The target is HxsD, a His-Xaa-Ser system protein from Vibrionaceae: MLIHQLEKSTFSESVVRHALYWMSPLTTWKLADEDIRWTVHFSSQDEDIILEFERLLNDYLLREKLSKKTSSYLEGISAAVLSSVEKKLSK

The starting binder is a nanobody of 123 residues: QVQLVESGGGLVQPGGSLRLSCAASGFTFSDYWMTWVRQAPGKGPEWIATIGRLGAMIYDDSTKGRFTISRDNAKNTLYLQMTSLKPEDTALYYCAKNRGRSGRRFRTALDYRGPGTQVTVSS

Structure prediction before any mutation:
């Protein structure tokens, strides 16, 4: 049986669970919370299952990073706009 | 040219610990899956663990909890932390570069390996 371990510092629960959602049609799986790591057990020993999971992890990790960048950027723009409007109104 | 150089092996008593290192050069280390394989005297090669480009670690069930694979992409170095060592862990341990970036056939598609570092577990 193959065991996957994922560092929590790299892979948030959201990333892991989103990837695993798409694995359900392909195989049964179990997710364990083991201190500083996620441990995933797949019932299938097919290496293509491993590759698909890796692909999904990469996709959701990228989505999470882009979401954080976009949100931070939009927050910065909003703050600058509000500050500019505030200056105009106070004078 | 790809080079892989293992180190950290030695003689250790049962229950002991060792940390193996593998210095990699000649390729973009962070782009590839990496693998530890061992070979005991008179036996065929045995896959131990693989680590993906994203740091996902894949083990055989028999060594879970005793062996930990890791990588440091900044130092181009692969590691194998071994604990609770047993006489049956006595083997030559090889660092191997997986073929391609996809990890396809990650246990067997190995295109380069180092000379190995000897681990001997004996009282």
């Amino acid at each position: 049986m193959l065991i996957h371990q994922l560092e929590k510092s790299t892979f948030s629960e959201s990333v892991v669970r989103h990837a695993l959602y798409w694995m359900s049609p392909l195989t049964t799986w179990k997710l364990a919370d083991e201190d500083i790591r996620w441990t995933v057990h797949f019932s299938s020993q097919d290496e293509d299952i491993i590759l698909e999971f890796e692909r999904l992890l990469n996709d959701y990790l990228l989505r999470e990073k882009l979401s954080k960048k976009t949100s931070s950027y939009l927050e910065g723009i909003s703050a600058a706009v509000l500050s500019s409007v505030e200056k105009k109104l106070s004078k | 040219q790809v080079q892989l150089v293992e180190s950290g092996g030695g003689l250790v008593q049962p229950g002991g610990s060792l940390r193996l290192s593998c210095a990699a050069s000649g390729f973009t280390f962070s782009d590839y899956w990496m693998t530890w394989v061992r070979q005991a005297p008179g036996k065929g090669p045995e896959w131990i663990a693989t680590i993906g480009r994203l740091g996902a670690m894949i083990y055989d069930d028999s060594t879970k909890g005793r062996f930990t694979i890791s990588r440091d992409n900044a130092k181009n170095t692969l590691y194998l932390q071994m604990t609770s060592l047993k006489p049956e862990d006595t083997a030559l341990y090889y660092c191997a570069k997986n073929r391609g970036r996809s990890g396809r056939r990650f246990r067997t598609a190995l295109d380069y390996r180092g000379p190995g570092t000897q681990v001997t577990v004996s009282s």

The site on HxsD combines a helical surface, running from E47 to L61, with strands and loops that include the first residues of the chain. Numbering is sequential along each chain and follows no antibody scheme. Every structure and every effect on binding here comes from computational prediction, and none is measured.

Each variant makes one substitution in the working design, meaning the best binder so far. At first this is the starting nanobody, which has no reliable predicted placement on HxsD.

## Variant 1: I58F

Q: The binder's I58, in CDR2, has no assignable contacts. Should I to F at position 58 be avoided?

A: Yes, predicted binding drops. The placement stays uncertain with the aromatic ring, so contacts cannot explain the loss.

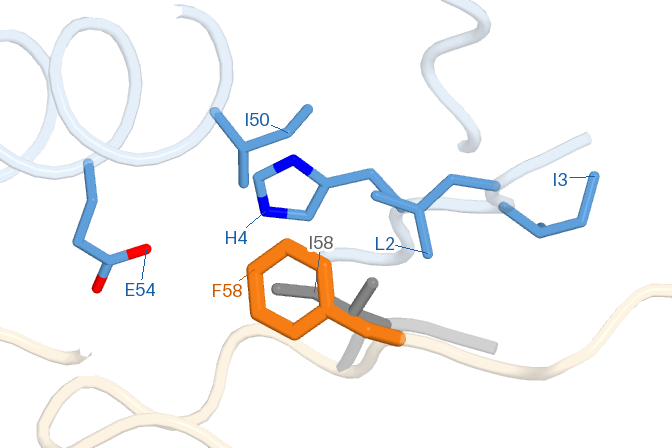
I to F at position 58, with the old side chain in gray, the new one in orange, and target residues L2, I3, H4, I50 and E54 in blue. Each close-up shows one of several predicted models, with close polar atoms joined by dashes; the discussion ignores those that don't recur across predictions.

## Variant 2: F106N

Q: In CDR3, the partners of F106 are unknown. Does F to N at position 106 leave the target bound more firmly?

A: No, less firmly in the prediction. Asparagine trades a large nonpolar ring for a small amide, but there is no dependable pose to show why that matters.

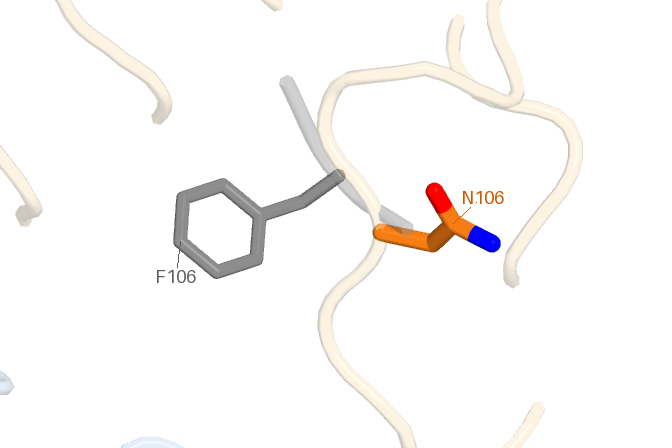
F to N at position 106, with the old binder laid onto the new pose and no target residue close enough to draw.

## Variant 3: I58Y

Q: Back in CDR2, does I to Y at position 58 strengthen binding?

A: No, modelled binding gets weaker, and the pose remains unresolved. Both aromatic replacements lose, which may mean that a ring is too bulky here.

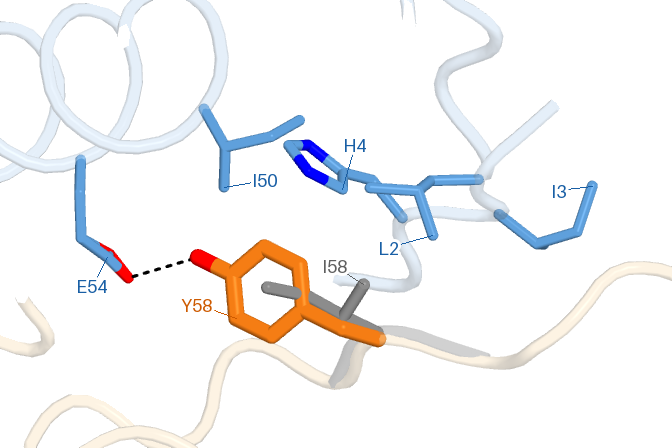
I to Y at position 58, with target residues L2, I3, H4, I50 and E54.

## Variant 4: F106L

Q: Should F to L at position 106, which keeps this CDR3 residue hydrophobic, be avoided?

A: Yes, computed binding falls. No contacts can be trusted, though the result suggests that hydrophobicity alone does not replace the ring.

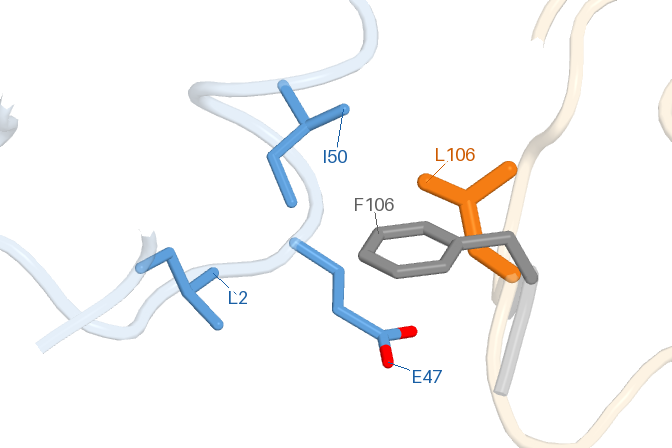
F to L at position 106, with target residues L2, E47 and I50.

## Variant 5: W33H

Q: W33 sits in CDR1, with no established partners. Is the target held more firmly after W to H at position 33?

A: No, the predicted hold is looser. Histidine is smaller and more polar than tryptophan, but the unsettled pose leaves the cause open.

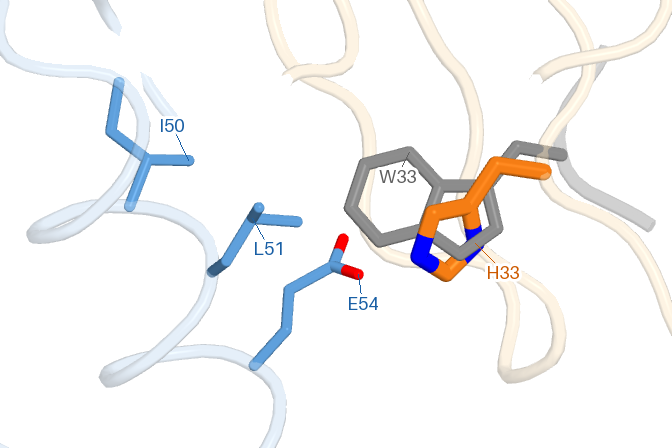
W to H at position 33, with target residues I50, L51 and E54.

## Variant 6: M57H

Q: What the CDR2 residue M57 touches is unclear. Does M to H at position 57 strengthen binding?

A: No, binding is predicted to weaken. The placement is still doubtful, so a preference for methionine's flexible chain over a rigid ring is only a guess.

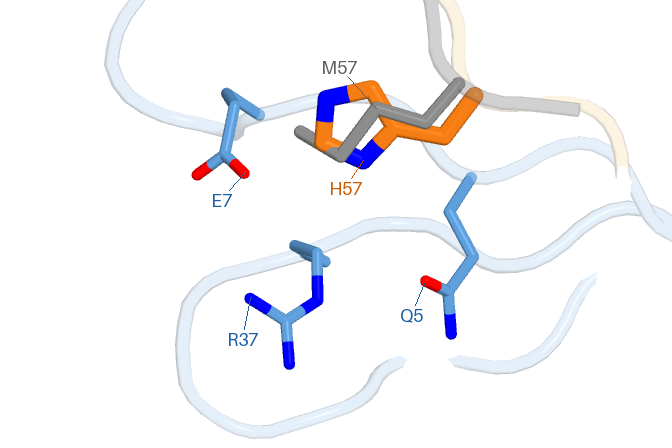
M to H at position 57, with target residues Q5, E7 and R37.

## Variant 7: R53E

Q: R53, also in CDR2, has no known partner. Should the charge reversal R to E at position 53 be avoided?

A: Not necessarily; it is about neutral in the prediction. E53 makes no consistent contact with HxsD, which may be why its charge matters little. The working design keeps arginine.

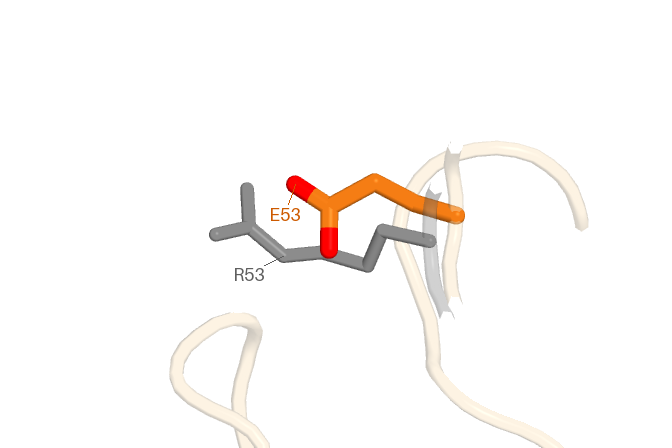
R to E at position 53, with no target residue near enough to draw.

## Variant 8: M57D

Q: Does M to D at position 57, which puts a short acidic side chain in CDR2, give a firmer hold on the target?

A: No, the modelled hold is less firm, and no clear pose emerges. Like histidine, aspartate may lack the flexible nonpolar reach of methionine.

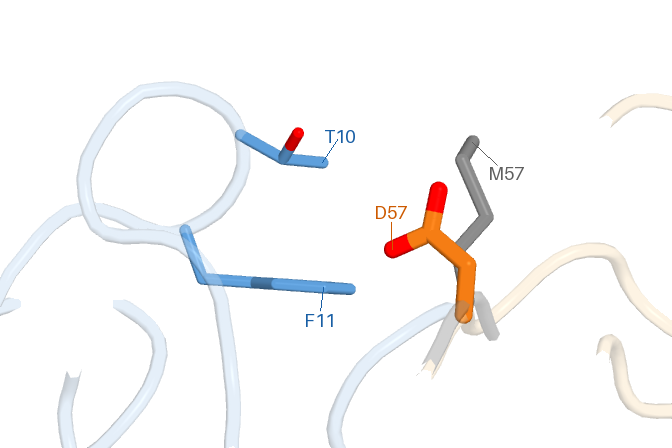
M to D at position 57, with the old binder laid onto the new pose and target residues T10 and F11 drawn.

## Variant 9: R105S

Q: The contacts of R105 in CDR3 are undetermined. Does R to S at position 105 strengthen binding?

A: No, predicted binding stays about the same, and arginine remains. The binder is poorly placed either way, which could mask a contribution from this side chain.

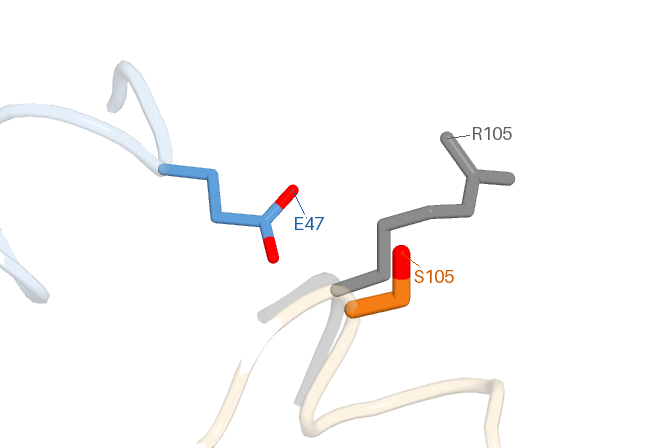
R to S at position 105, with target residue E47.

## Variant 10: L54H

Q: The binder's L54 lies in CDR2, its partners uncertain. Should L to H at position 54 be avoided?

A: Not necessarily; computed binding is roughly unchanged. There is no reliable pose to explain the tolerance, and leucine stays.

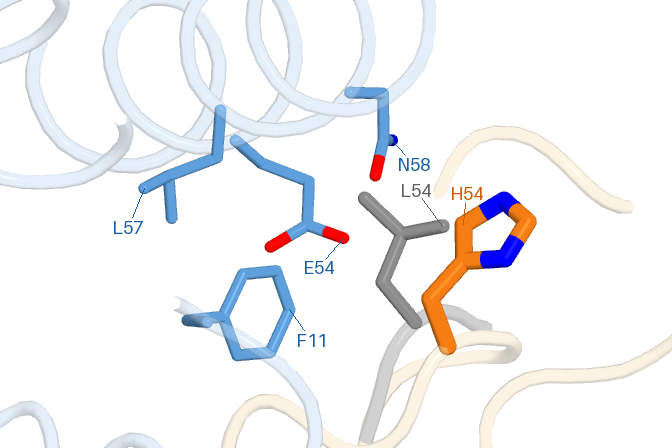
L to H at binder position 54, with target residues F11, E54, L57 and N58.

## Variant 11: W33A

Q: Is the target bound more firmly after W to A at position 33, which cuts this CDR1 side chain to a methyl group?

A: No, less firmly by prediction. The contacts are unresolved, but two losses with smaller residues suggest that tryptophan's broad surface is useful.

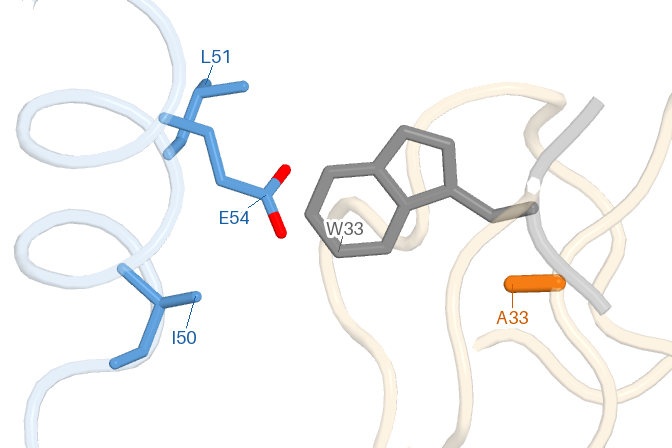
W to A at position 33, with target residues I50, L51 and E54.

## Variant 12: G103M

Q: G103 in CDR3 has no defined contacts. Does G to M at position 103 strengthen binding?

A: No, modelled binding weakens. Methionine may crowd or stiffen the loop, although the pose is too uncertain to tell. The working design is still the starting sequence.

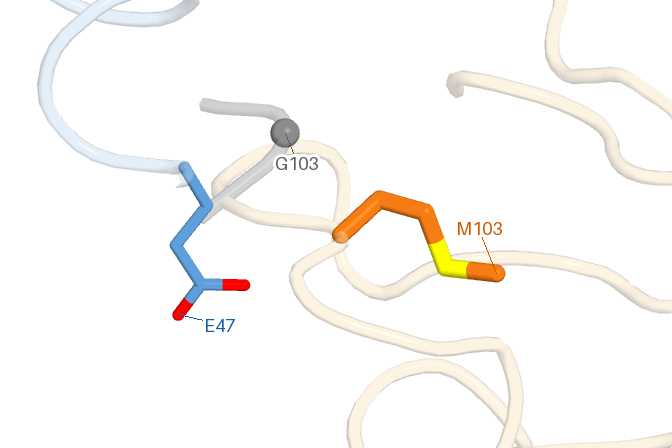
G to M at position 103, with the old binder laid onto the new pose and target residue E47 drawn.

## Variant 13: A56G

Q: A56 in CDR2 likewise has no defined contacts. Should A to G at position 56 be avoided?

A: No, it greatly boosts predicted binding, and this variant becomes the working design. The nanobody now has a credible pose, with G56 just brushing the target's H4, Q5, L6 and E54.

Such light contact is unlikely to supply the gain directly. Alanine's methyl group may obstruct a close approach where the target's strand and helix meet, or glycine may permit a backbone shape that lets CDR2 line up with the strand.

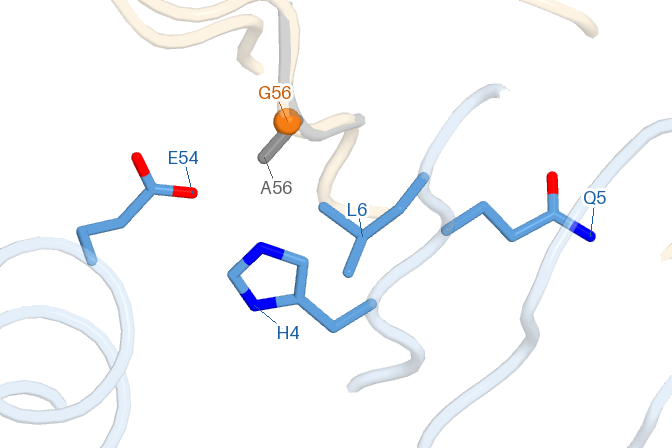
A to G at position 56, with target residues H4, Q5, L6 and E54.

## Variant 14: M57Y

Q: The binder's M57 now lies against the target's Q5, L6 and E7, and forms a backbone-to-backbone hydrogen bond with Q5. Does M to Y at position 57 make the hold firmer?

A: No, the predicted hold is far weaker, and the defined pose is lost. Tyrosine has the same backbone groups, so its side chain is the likely problem. Together with histidine and aspartate, it suggests that a slim, flexible, nonpolar chain fits best along this strand.

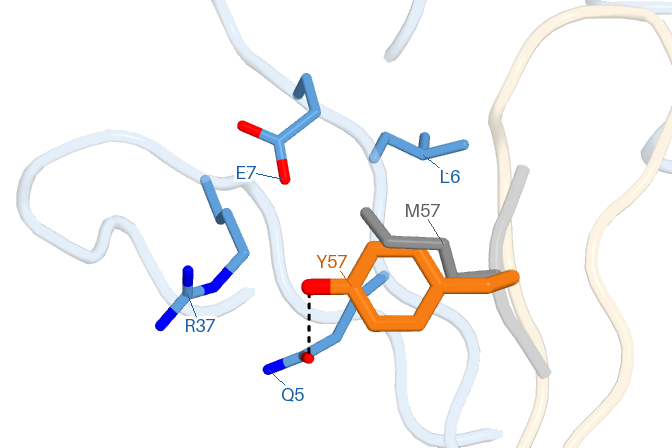
M to Y at position 57, with target residues Q5, L6, E7 and R37.

## Variant 15: R105Q

Q: The binder's R105 only grazes the target's E47. Does R to Q at position 105 strengthen binding?

A: No, computed binding gets weaker. Q105 still grazes E47, but the binder's R107 no longer rests against that glutamate. R105 may help arrange CDR3 near the acidic residue, a role that could have gone unseen when serine was tried in a poorly placed binder.

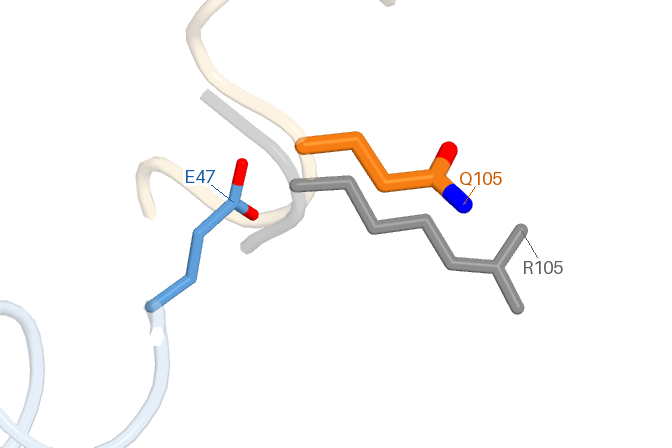
R to Q at position 105, with target residue E47.

## Variant 16: F106I

Q: The binder's F106 presses against the target's E47 and I50, with a backbone hydrogen bond to E47. Should F to I at position 106 be avoided?

A: Yes, predicted binding drops sharply, and the binder can no longer be placed reliably. Asparagine, leucine and isoleucine all lose here, so the flat ring probably covers this part of the helix in a way that smaller side chains cannot.

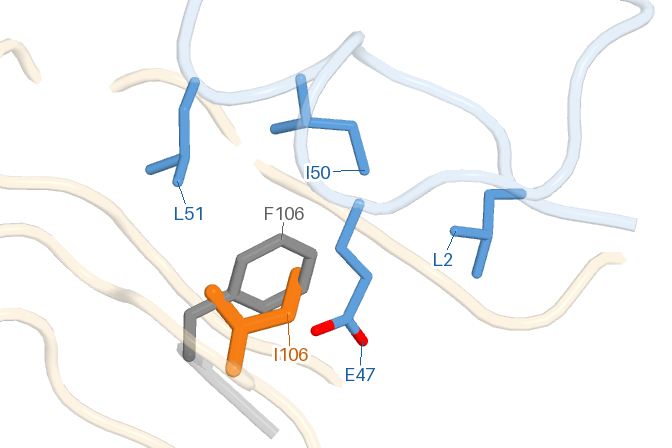
F to I at position 106, with target residues L2, E47, I50 and L51.

## Variant 17: G52S

Q: G52 in CDR2 makes no lasting contact with HxsD. Does G to S at position 52 leave the target bound more firmly?

A: Yes, far more firmly in the prediction, and the substitution is kept. S52 sits against the target's E54 and forms a hydrogen bond with it. A hydroxyl is a good donor for a carboxylate, and it probably gives this glutamate a polar partner where the binder's W33 and L54 partly shield it from water.

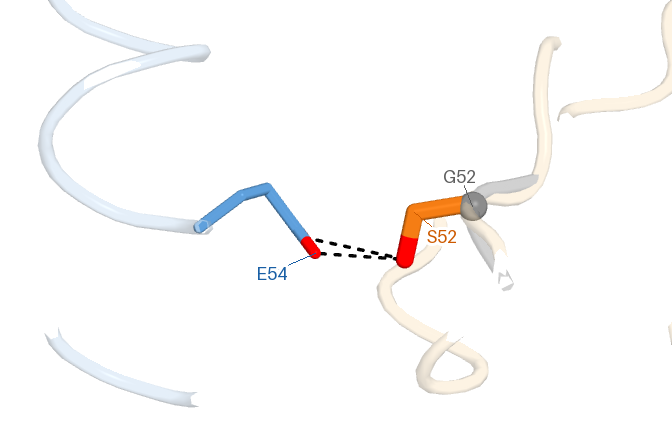
G to S at position 52, with target residue E54.

## The best design

The best design overall carries A to G at position 56 and G to S at position 52: QVQLVESGGGLVQPGGSLRLSCAASGFTFSDYWMTWVRQAPGKGPEWIATISRLGGMIYDDSTKGRFTISRDNAKNTLYLQMTSLKPEDTALYYCAKNRGRSGRRFRTALDYRGPGTQVTVSS

It is predicted to bind far better than the start, and its interface is modelled with confidence.

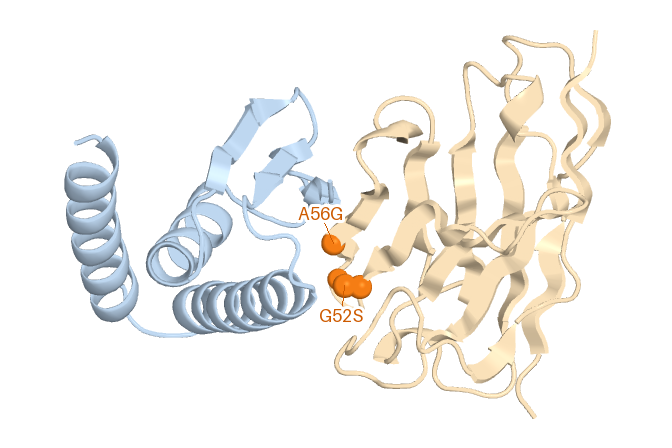
The whole final complex, with the target in pale blue, the binder in pale orange and the side chains that differ from the start as orange spheres.

## What HxsD wants from a binder

Along the target's first strand, the predictions favor backbone pairing. The binder's M57, Y59 and D61 form backbone hydrogen bonds with the target's Q5, I3 and M1, respectively. The binder's I58 spans strand and helix by touching H4 and I50. The nanobody framework contributes too: W47 rests on the target's L2, and K64 forms a salt bridge with its E34.

On the helix, they favor broad nonpolar side chains together with partners for the glutamates. The binder's W33 covers I50, L51 and E54, and its F106 covers E47 and I50. Its L54 reaches E54, L57, N58 and L61, as well as the target's loop residue F11, while its R104 lies against L51. The polar partners are S52, hydrogen bonded to the target's E54, and R107, in a salt bridge with its E47.

The largest predicted gains come from small residues in CDR2: glycine at 56 and serine at 52. The predictions also favor keeping glycine at 103 and arginine over glutamine at 105. They disfavor aromatic rings at 58, rings or a short acid at 57, and smaller replacements for W33 or F106, although the results at 33, 58 and 103 come only from binders whose placement is uncertain.